# Mutations at the interface between a nanobody and ribosomal protein uL29

The target was uL29, a protein of the large ribosomal subunit, from the Terrabacteria group of bacteria. Its binding site was largely helical, with some loop residues at the edges, and the binder was a 124-residue nanobody. All structures and binding outcomes described here were computed, and none was measured.

Target sequence: MALPKIEDARSLSDAELEQEILAAKRQLFDLRLQKATKRLEKPHQFKHLKHRIAQLMTVERERQLAKQKESTDTSQSDTPQSEQSDTPQSESDE

Starting nanobody: QVQLVESGGSLVQPGGSLRLSCAASGRTSEIQAMGWFRQAPGKEREFVAAINTIIYETNYADSAKGRFTLSRDNTKNTVYLQMNSLKPDDTAVYYCAAMLTLYDYDDESNYDYWGQGTQVTVSS

Computed backbone of the complex, before any changes:
């Protein structure tokens, strides 16, 4: 039961998360090379590493979506141009 | 490029416990695994334990299994070796080491960086 949990990835800063993804992808490359040269002794590491990368990418996507949502809310609040609109909203207008 | 600093070595009585730390600095994002080796006086350096720093998988020498636990700090730059049920045979200088390309954990030639060592003495 030593596998990392997605909660561990959620505790990383944005910079730490980026570095962890790069490190995991480098390890994946090394294991692929070991497999291609028939030196891979621990094939279970390949599966666990793919799972870790998926965890890290999930957290990265969650943060991207949260930033988009936050930016959208701020923009809608602050831009009164366009046109209009008597009843707001959403207008969406167009 | 990578510096490793061990700490926590001490004199303890048989049956006691001790926790060693290894802090890595420098280009730590290149590290793929970290391990502990030990060298008793007059003996060759031998593997104790290692951890894959990406997937947290651990590997232990037979002499360490069941008594020692290797773990990684959430900061990822520090690993700990918790040593329980210590015996006089565990007396040695303990070295931390880091591997930049993942290979067999128990082969010291696969480790690229080494610490200066910390002395553990188990004596009544």
């Amino acid at each position: 039961m030593a596998l990392p949990k997605i909660e561990d990835a959620r505790s990383l800063s944005d910079a730490e998360l980026e570095q962890e993804i790069l490190a995991a992808k480098r390890q994946l490359f090394d294991l692929r090379l070991q497999k291609a040269t028939k030196r891979l002794e621990k094939p279970h590491q390949f599966k666990h590493l793919k799972h870790r990368i998926a965890q890290l990418m999930t957290v990265e996507r969650e943060r991207q979506l949260a930033k988009q949502k936050e930016s959208t809310d701020t923009s809608q609040s602050d831009t009164p141009q366009s046109e209009q609109s008597d009843t707001p909203q959403s207008e969406s207008d167009e | 490029q990578v510096q490793l600093v061990e700490s926590g070595g001490s004199l303890v009585q048989p049956g006691g416990s001790l926790r060693l730390s290894c802090a890595a600095s420098g280009r730590t994002s290149e590290i793929q695994a970290m391990g502990w080796f030990r060298q008793a006086p007059g003996k060759e350096r031998e593997f104790v334990a290692a951890i894959n720093t990406i997937i947290y998988e651990t590997n232990y020498a037979d002499s360490a299994k069941g008594r020692f636990t290797l773990s990684r700090d959430n900061t990822k730059n520090t690993v700990y070796l918790q040593m329980n049920s210590l015996k006089p045979d565990d007396t040695a200088v303990y070295y931390c080491a880091a591997m930049l390309t993942l290979y067999d954990y128990d082969d010291e030639s696969n480790y690229d960086y080494w610490g200066q060592g910390t002395q553990v003495t188990v004596s009544s």

Residues are numbered sequentially along each chain, without an antibody numbering scheme. In the starting model, the nanobody's CDR1 met target Q19, R26 and Q27. CDR2 lay against the target's helices, from A23 to Q27 and from H44 to L49, and reached its P4, while CDR3 contacted target Q27, Q34 and Q45. Every mutation was in the nanobody, and each variant was compared with the parent sequence, meaning the best design up to that point.

## D104W

When D104W was modeled, the complex with the target was essentially unaffected. In CDR3, D104 had sat near the like charge of target E41, whereas tryptophan packed against both E41 and R39. Binder E30 also gained a backbone hydrogen bond to target R26. These favorable-looking changes brought no net benefit, and aspartate was retained.

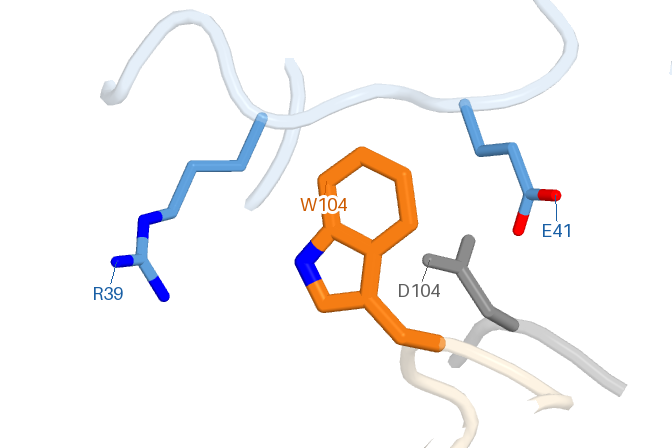
D104W beside target R39 and E41, with the old side chain in gray, the new one in orange and target residues in blue. In every panel, a dashed line is a polar contact in that particular model; the discussion ignores those that don't recur across predictions.

## Y56F

Y56F appeared inconsequential for predicted binding. This CDR2 tyrosine had rested on target P4, and phenylalanine kept that contact while reaching D8, although binder S29 lost its backbone hydrogen bond to target R26. The hydroxyl therefore seemed dispensable, but the parent sequence stayed unchanged.

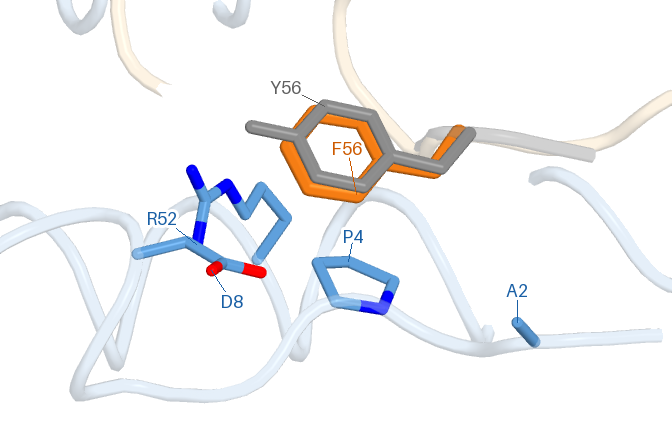
Y56F with target A2, P4, D8 and R52.

## I54T

When I54T was introduced into the parent sequence, predicted binding declined sharply. I54 in CDR2 had packed against target A23, A24, Q27 and L49, and the variant could not be placed reliably on the target. The smaller, more polar threonine probably covered this largely nonpolar patch poorly.

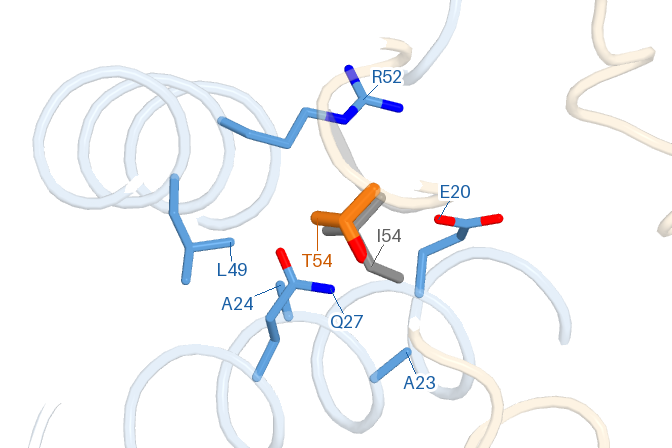
I54T with target A23, A24, Q27 and L49 among its neighbors.

## Q32H and I55T

When Q32H and I55T were modeled together, the complex was greatly destabilized. Q32 in CDR1 had hydrogen-bonded to target Q27, and I55 in CDR2 had packed against target Q45, H48 and L49. No dependable binding geometry emerged, so altered hydrogen bonding and lost hydrophobic surface were both possible causes.

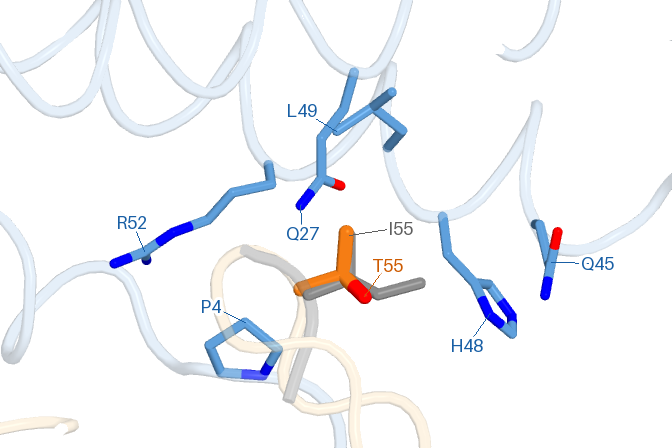
I55T near target Q45, H48 and L49.

## T53Y

T53Y appeared neutral for predicted binding. Threonine and tyrosine alike only grazed target E20, suggesting that this CDR2 position lay outside the core of the interface. The backbone hydrogen bond to target R26 passed from binder S29 to L100, and the mutation was not kept.

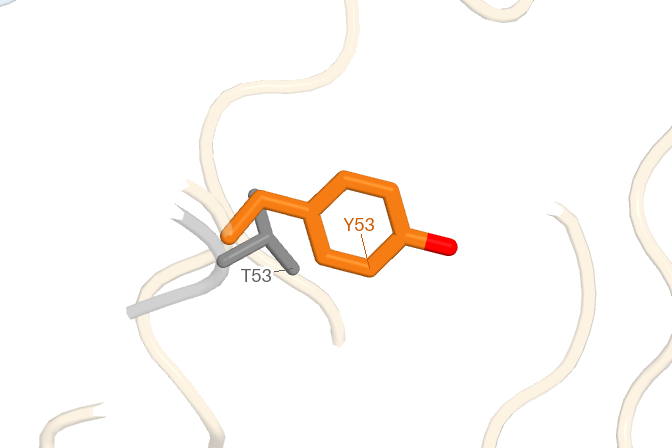
T53Y, with no target residue close enough to be drawn.

## I54F

With I54F in the parent sequence, predicted binding declined. The fit of isoleucine against target A23, A24, Q27 and L49 gave way to an uncertain placement of the nanobody. Phenylalanine is also hydrophobic, so its rigid, bulkier ring may have been the wrong shape for the patch.

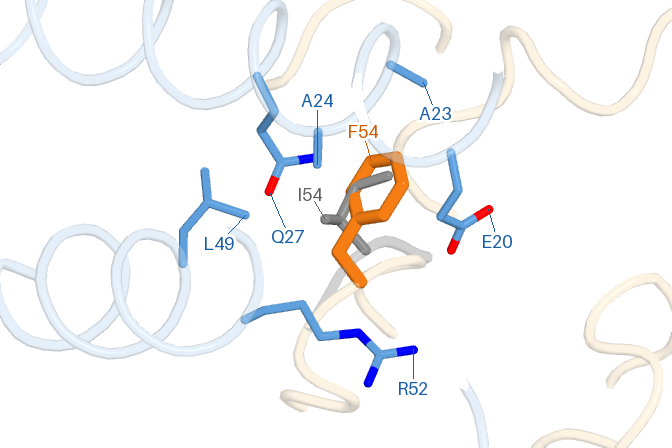
I54F beside target A23, A24, Q27 and L49.

## I54L and T101L

When I54L and T101L were modeled together, the complex was strongly destabilized. The first changed the branching of the side chain on target A23 and A24, and the second enlarged a CDR3 residue that had scarcely reached target D30. With no trustworthy arrangement to inspect, their effects could not be separated.

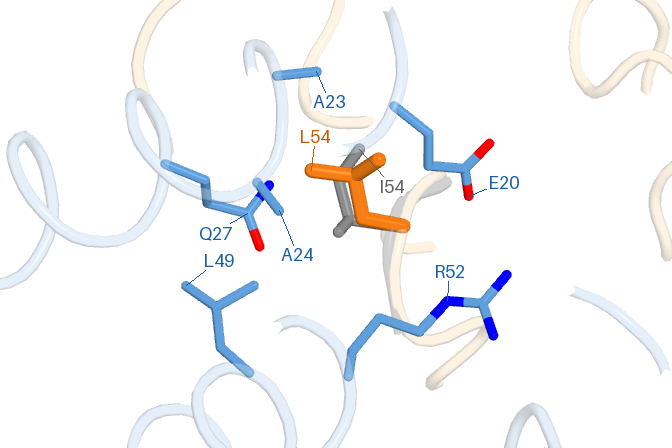
I54L near target A23, A24, Q27 and L49.

## Y56R, T101I and L102R

The combination of Y56R, T101I and L102R appeared highly detrimental to predicted binding, and no convincing complex formed. It removed the ring on target P4, altered the marginal contact with target D30, and put a charge where CDR3 L102 had packed on target Q27. The arginines may have suited these packing sites poorly, though neither was tested alone.

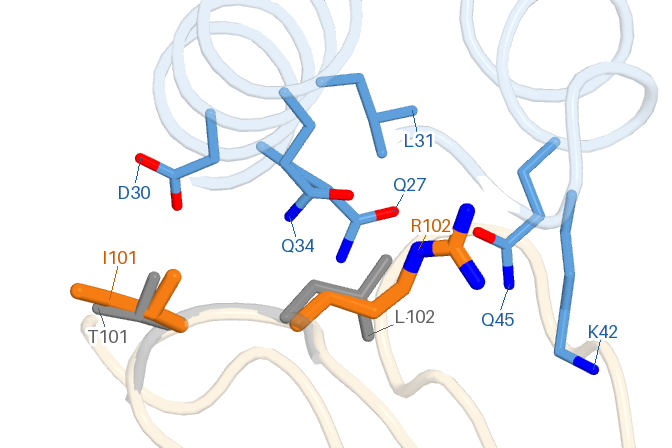
L102R and T101I laid onto the earlier design's pose, near target Q27, D30, L31 and Q34.

## Q32Y, I55F and Y56D

When Q32Y, I55F and Y56D entered the parent sequence, predicted binding fell steeply and the nanobody's position became uncertain. Large rings replaced the glutamine bonded to target Q27 and the isoleucine against target H48 and L49, while a carboxylate replaced the ring on target P4. Crowding or repulsion from nearby target D8 could have contributed.

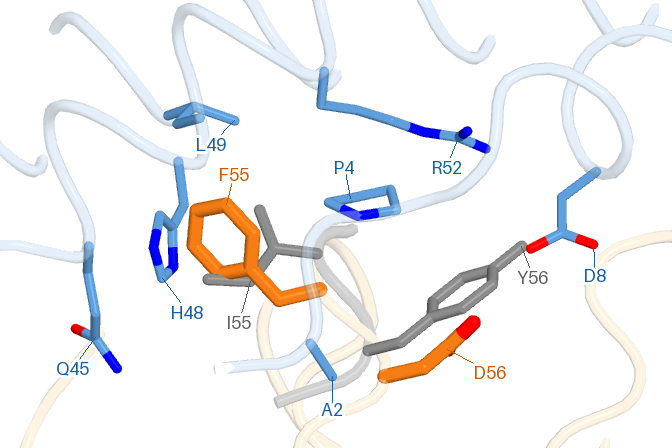
I55F and Y56D with target P4, D8, Q45, H48 and L49.

## L102Y

When L102Y was modeled, the stability of the complex was little changed. Like leucine, tyrosine packed on target Q27 and made a backbone hydrogen bond to Q34. It added packing on target L31 and Q45, a backbone bond to D30 and a hydrogen bond to Q45. However, binder Y105 lost its own bond to target Q45, binder S29 its bond to target R26, and framework R72 its salt bridge with target E20. Gains and losses may have canceled, and leucine remained.

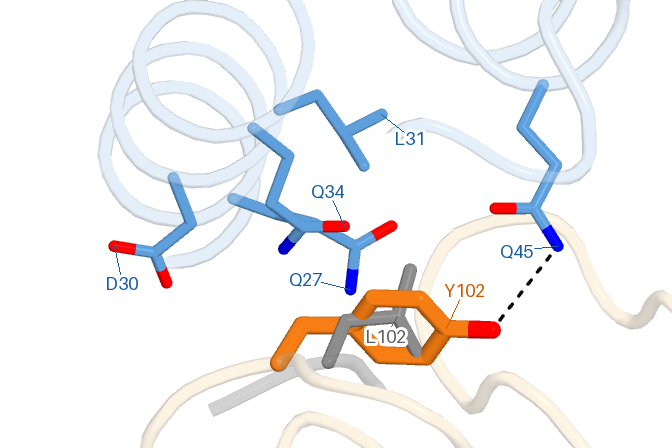
L102Y among target Q27, D30, L31, Q34 and Q45.

## N52T

N52T appeared very damaging to predicted binding. N52 in CDR2 had hydrogen-bonded to target Q27, and with threonine no reliable complex was obtained. Threonine can also form hydrogen bonds, but its shorter, branched side chain probably could not reproduce the geometry of the amide.

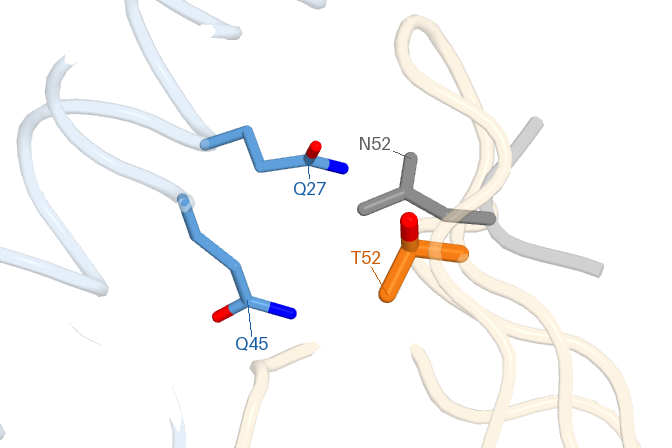
N52T beside target Q27 and Q45.

## I55V and D104Y

When I55V and D104Y were introduced, predicted binding declined, and the orientation of the nanobody was left in doubt. Valine shortened the side chain against target Q45, H48 and L49, while tyrosine replaced the acid near target E41. Since position 104 had tolerated tryptophan, valine was the likelier cause, although it was not isolated.

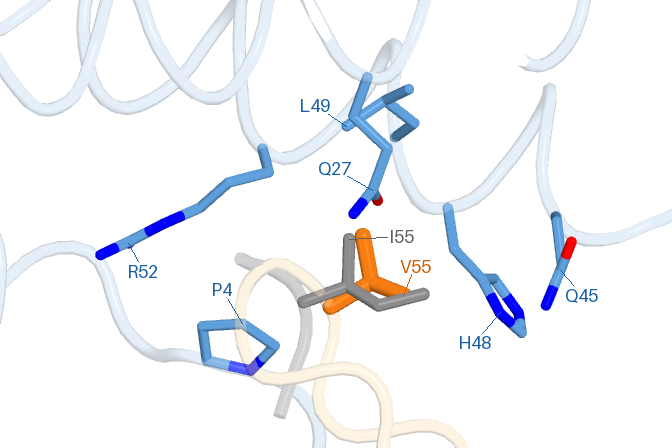
I55V near target Q45, H48 and L49.

## E57R and L102V

When E57R and L102V were modeled together, the complex was severely destabilized and lacked a well-defined geometry. E57 in CDR2 had hydrogen-bonded to target H44 and Q45, and arginine replaced this acceptor with a longer, positively charged donor. Valine offered less reach toward target Q27 than leucine. Either change could have been responsible.

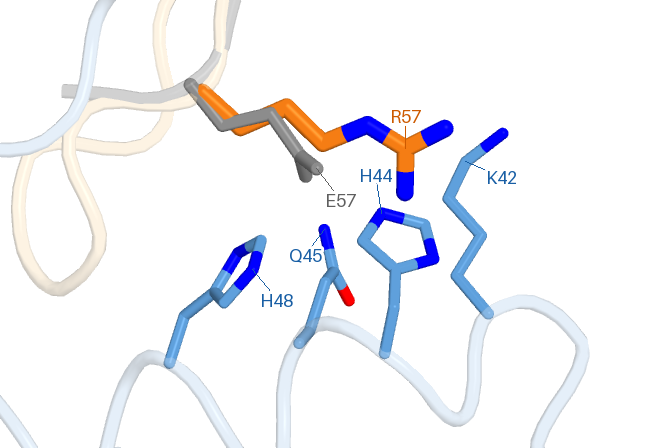
E57R laid onto the earlier design's pose, with target K42, H44, Q45 and H48.

## L102F

L102F appeared beneficial to predicted binding, and this variant became the parent sequence. Phenylalanine preserved the packing on target Q27 and the backbone bond to Q34, while adding packing on D30, L31 and Q45 and a backbone bond to D30. As with tyrosine, the links from binder S29 to target R26 and from binder R72 to target E20 were lost, but Y105 kept its bond to target Q45. A plain ring may thus have filled the space without disturbing that polar contact.

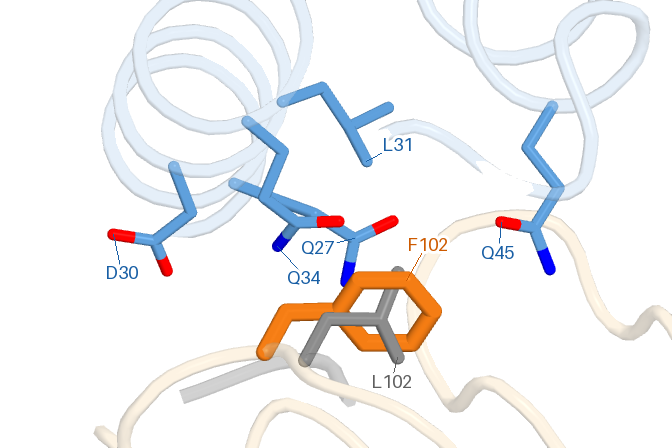
L102F among target Q27, D30, L31, Q34 and Q45.

## I54N and F102Y

When I54N and F102Y were introduced into the new parent sequence, predicted binding declined. Asparagine still touched target A24 and Q27 but no longer A23. Tyrosine hydrogen-bonded to target Q45 but gave up the contacts with D30, and binder Q32 lost a bond to the backbone of target Q27. New packing of binder K76 on target E20 and binder Y105 on target K42 evidently did not compensate. Both mutations added polarity at packing positions, and F102 was retained.

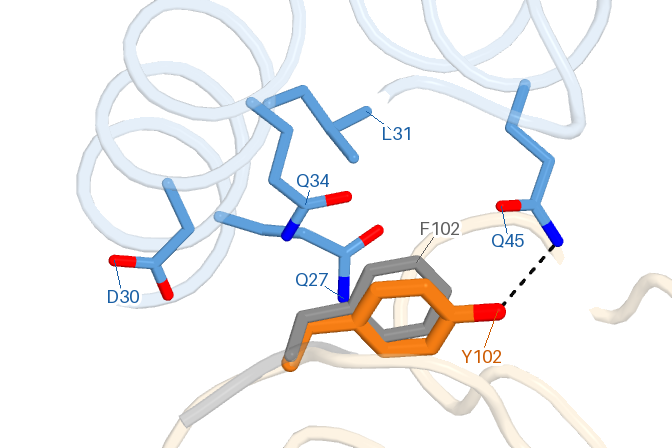
F102Y with target Q27, D30, L31, Q34 and Q45.

## I54L

When I54L was modeled alone, the complex was destabilized. Leucine kept the packing on target A23, A24 and Q27, reached E20, and made a backbone hydrogen bond to target R52. Meanwhile, binder Q32 lost hydrogen bonds to target Q27, and F102 stopped packing on target D30. In this background, the altered branching seemed to disturb neighboring contacts worth more than those gained.

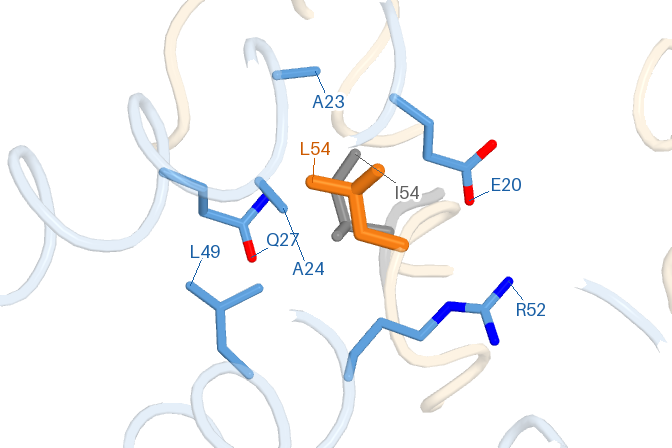
I54L with target E20, A23, A24, Q27 and R52.

## N52D

N52D appeared strongly detrimental to predicted binding. The asparagine had hydrogen-bonded to target Q27, and the aspartate variant found no credible placement. Aspartate has nearly the same shape but carries a charge and lacks the amide's donor group. Together with N52T, this suggested a need for the neutral amide itself.

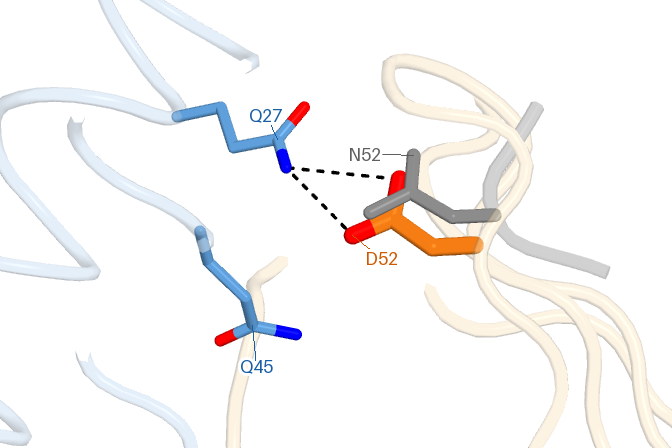
N52D beside target Q27 and Q45.

## E30W and D104N

When E30W and D104N were introduced, predicted binding improved, and both were carried forward. E30 in CDR1 had made a backbone hydrogen bond to target R26, whereas tryptophan packed against that arginine, a common pairing for an indole ring. D104 had only brushed target E41 in this parent, while neutral asparagine hydrogen-bonded to it. Binder S29 regained its backbone bond to target R26, and binder K76 packed on target E20. The share of each mutation remained unknown.

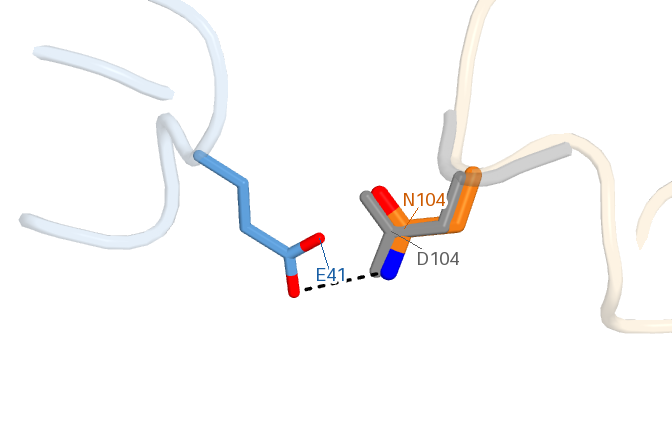
D104N beside target E41.

## I54L, Y56W and Y103E

When I54L, Y56W and Y103E were modeled together, the complex was stabilized, and the variant replaced the parent sequence. Leucine exchanged a contact with target L49 for one with E20, keeping A23, A24 and Q27. Tryptophan gave up the hydrogen bond that Y56 had by then formed with target R52, but spread across P4 and D8. In CDR3, glutamate traded packing on target Q34 for a salt bridge with R39. Because I54L had been unfavorable alone, the gain may have come from its companions or from the changed background.

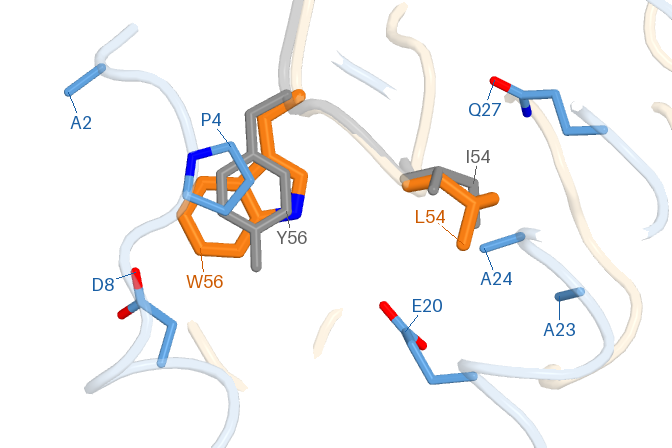
I54L and Y56W with target P4, D8, E20, A23, A24 and Q27.

## The final design

The best design overall carried E30W, I54L, Y56W, L102F, Y103E and D104N. Its predicted binding was far better than that of the starting nanobody, although the modeled interface was only moderately certain.

Final nanobody: QVQLVESGGSLVQPGGSLRLSCAASGRTSWIQAMGWFRQAPGKEREFVAAINTLIWETNYADSAKGRFTLSRDNTKNTVYLQMNSLKPDDTAVYYCAAMLTFENYDDESNYDYWGQGTQVTVSS

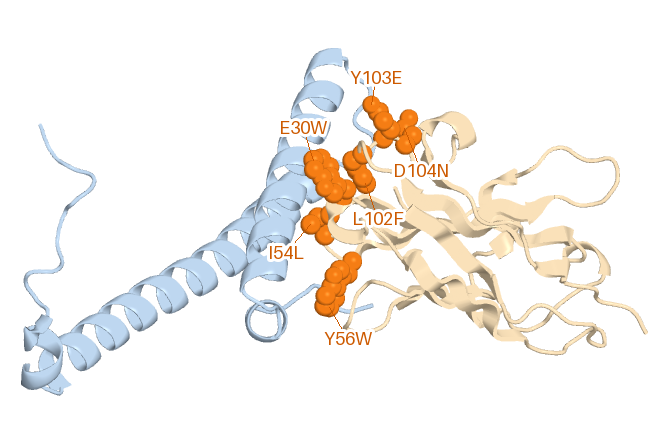
The final complex, with the target in pale blue, the binder in pale orange and side chains differing from the start as orange spheres.

## What the target wants from a binder

The predictions favored an interface centered on target Q27, with the amides of binder Q32 and N52 hydrogen-bonded to it and residues 54 and 102 packed alongside. Position 54 suited a medium-sized aliphatic side chain over target A23 and A24, with leucine succeeding in only one combination. Position 102 favored phenylalanine across target Q27, D30, L31 and Q45, the only gain traceable to a single mutation. I55 against target H48 and L49, and E57 bonded to target H44 and Q45, appeared worth preserving, although they and Q32 were changed only alongside other residues.

At the edges, the favored designs placed aromatic rings at binder positions 30 and 56, against target R26 and P4 respectively, and an acid at 103, opposite target R39. Binder positions 53 and 104 each tolerated a large ring without gain. The predictions argued against threonine or aspartate at 52, against polar or aromatic side chains at 54, and against accepting new contacts at the expense of the hydrogen bonds around target Q27.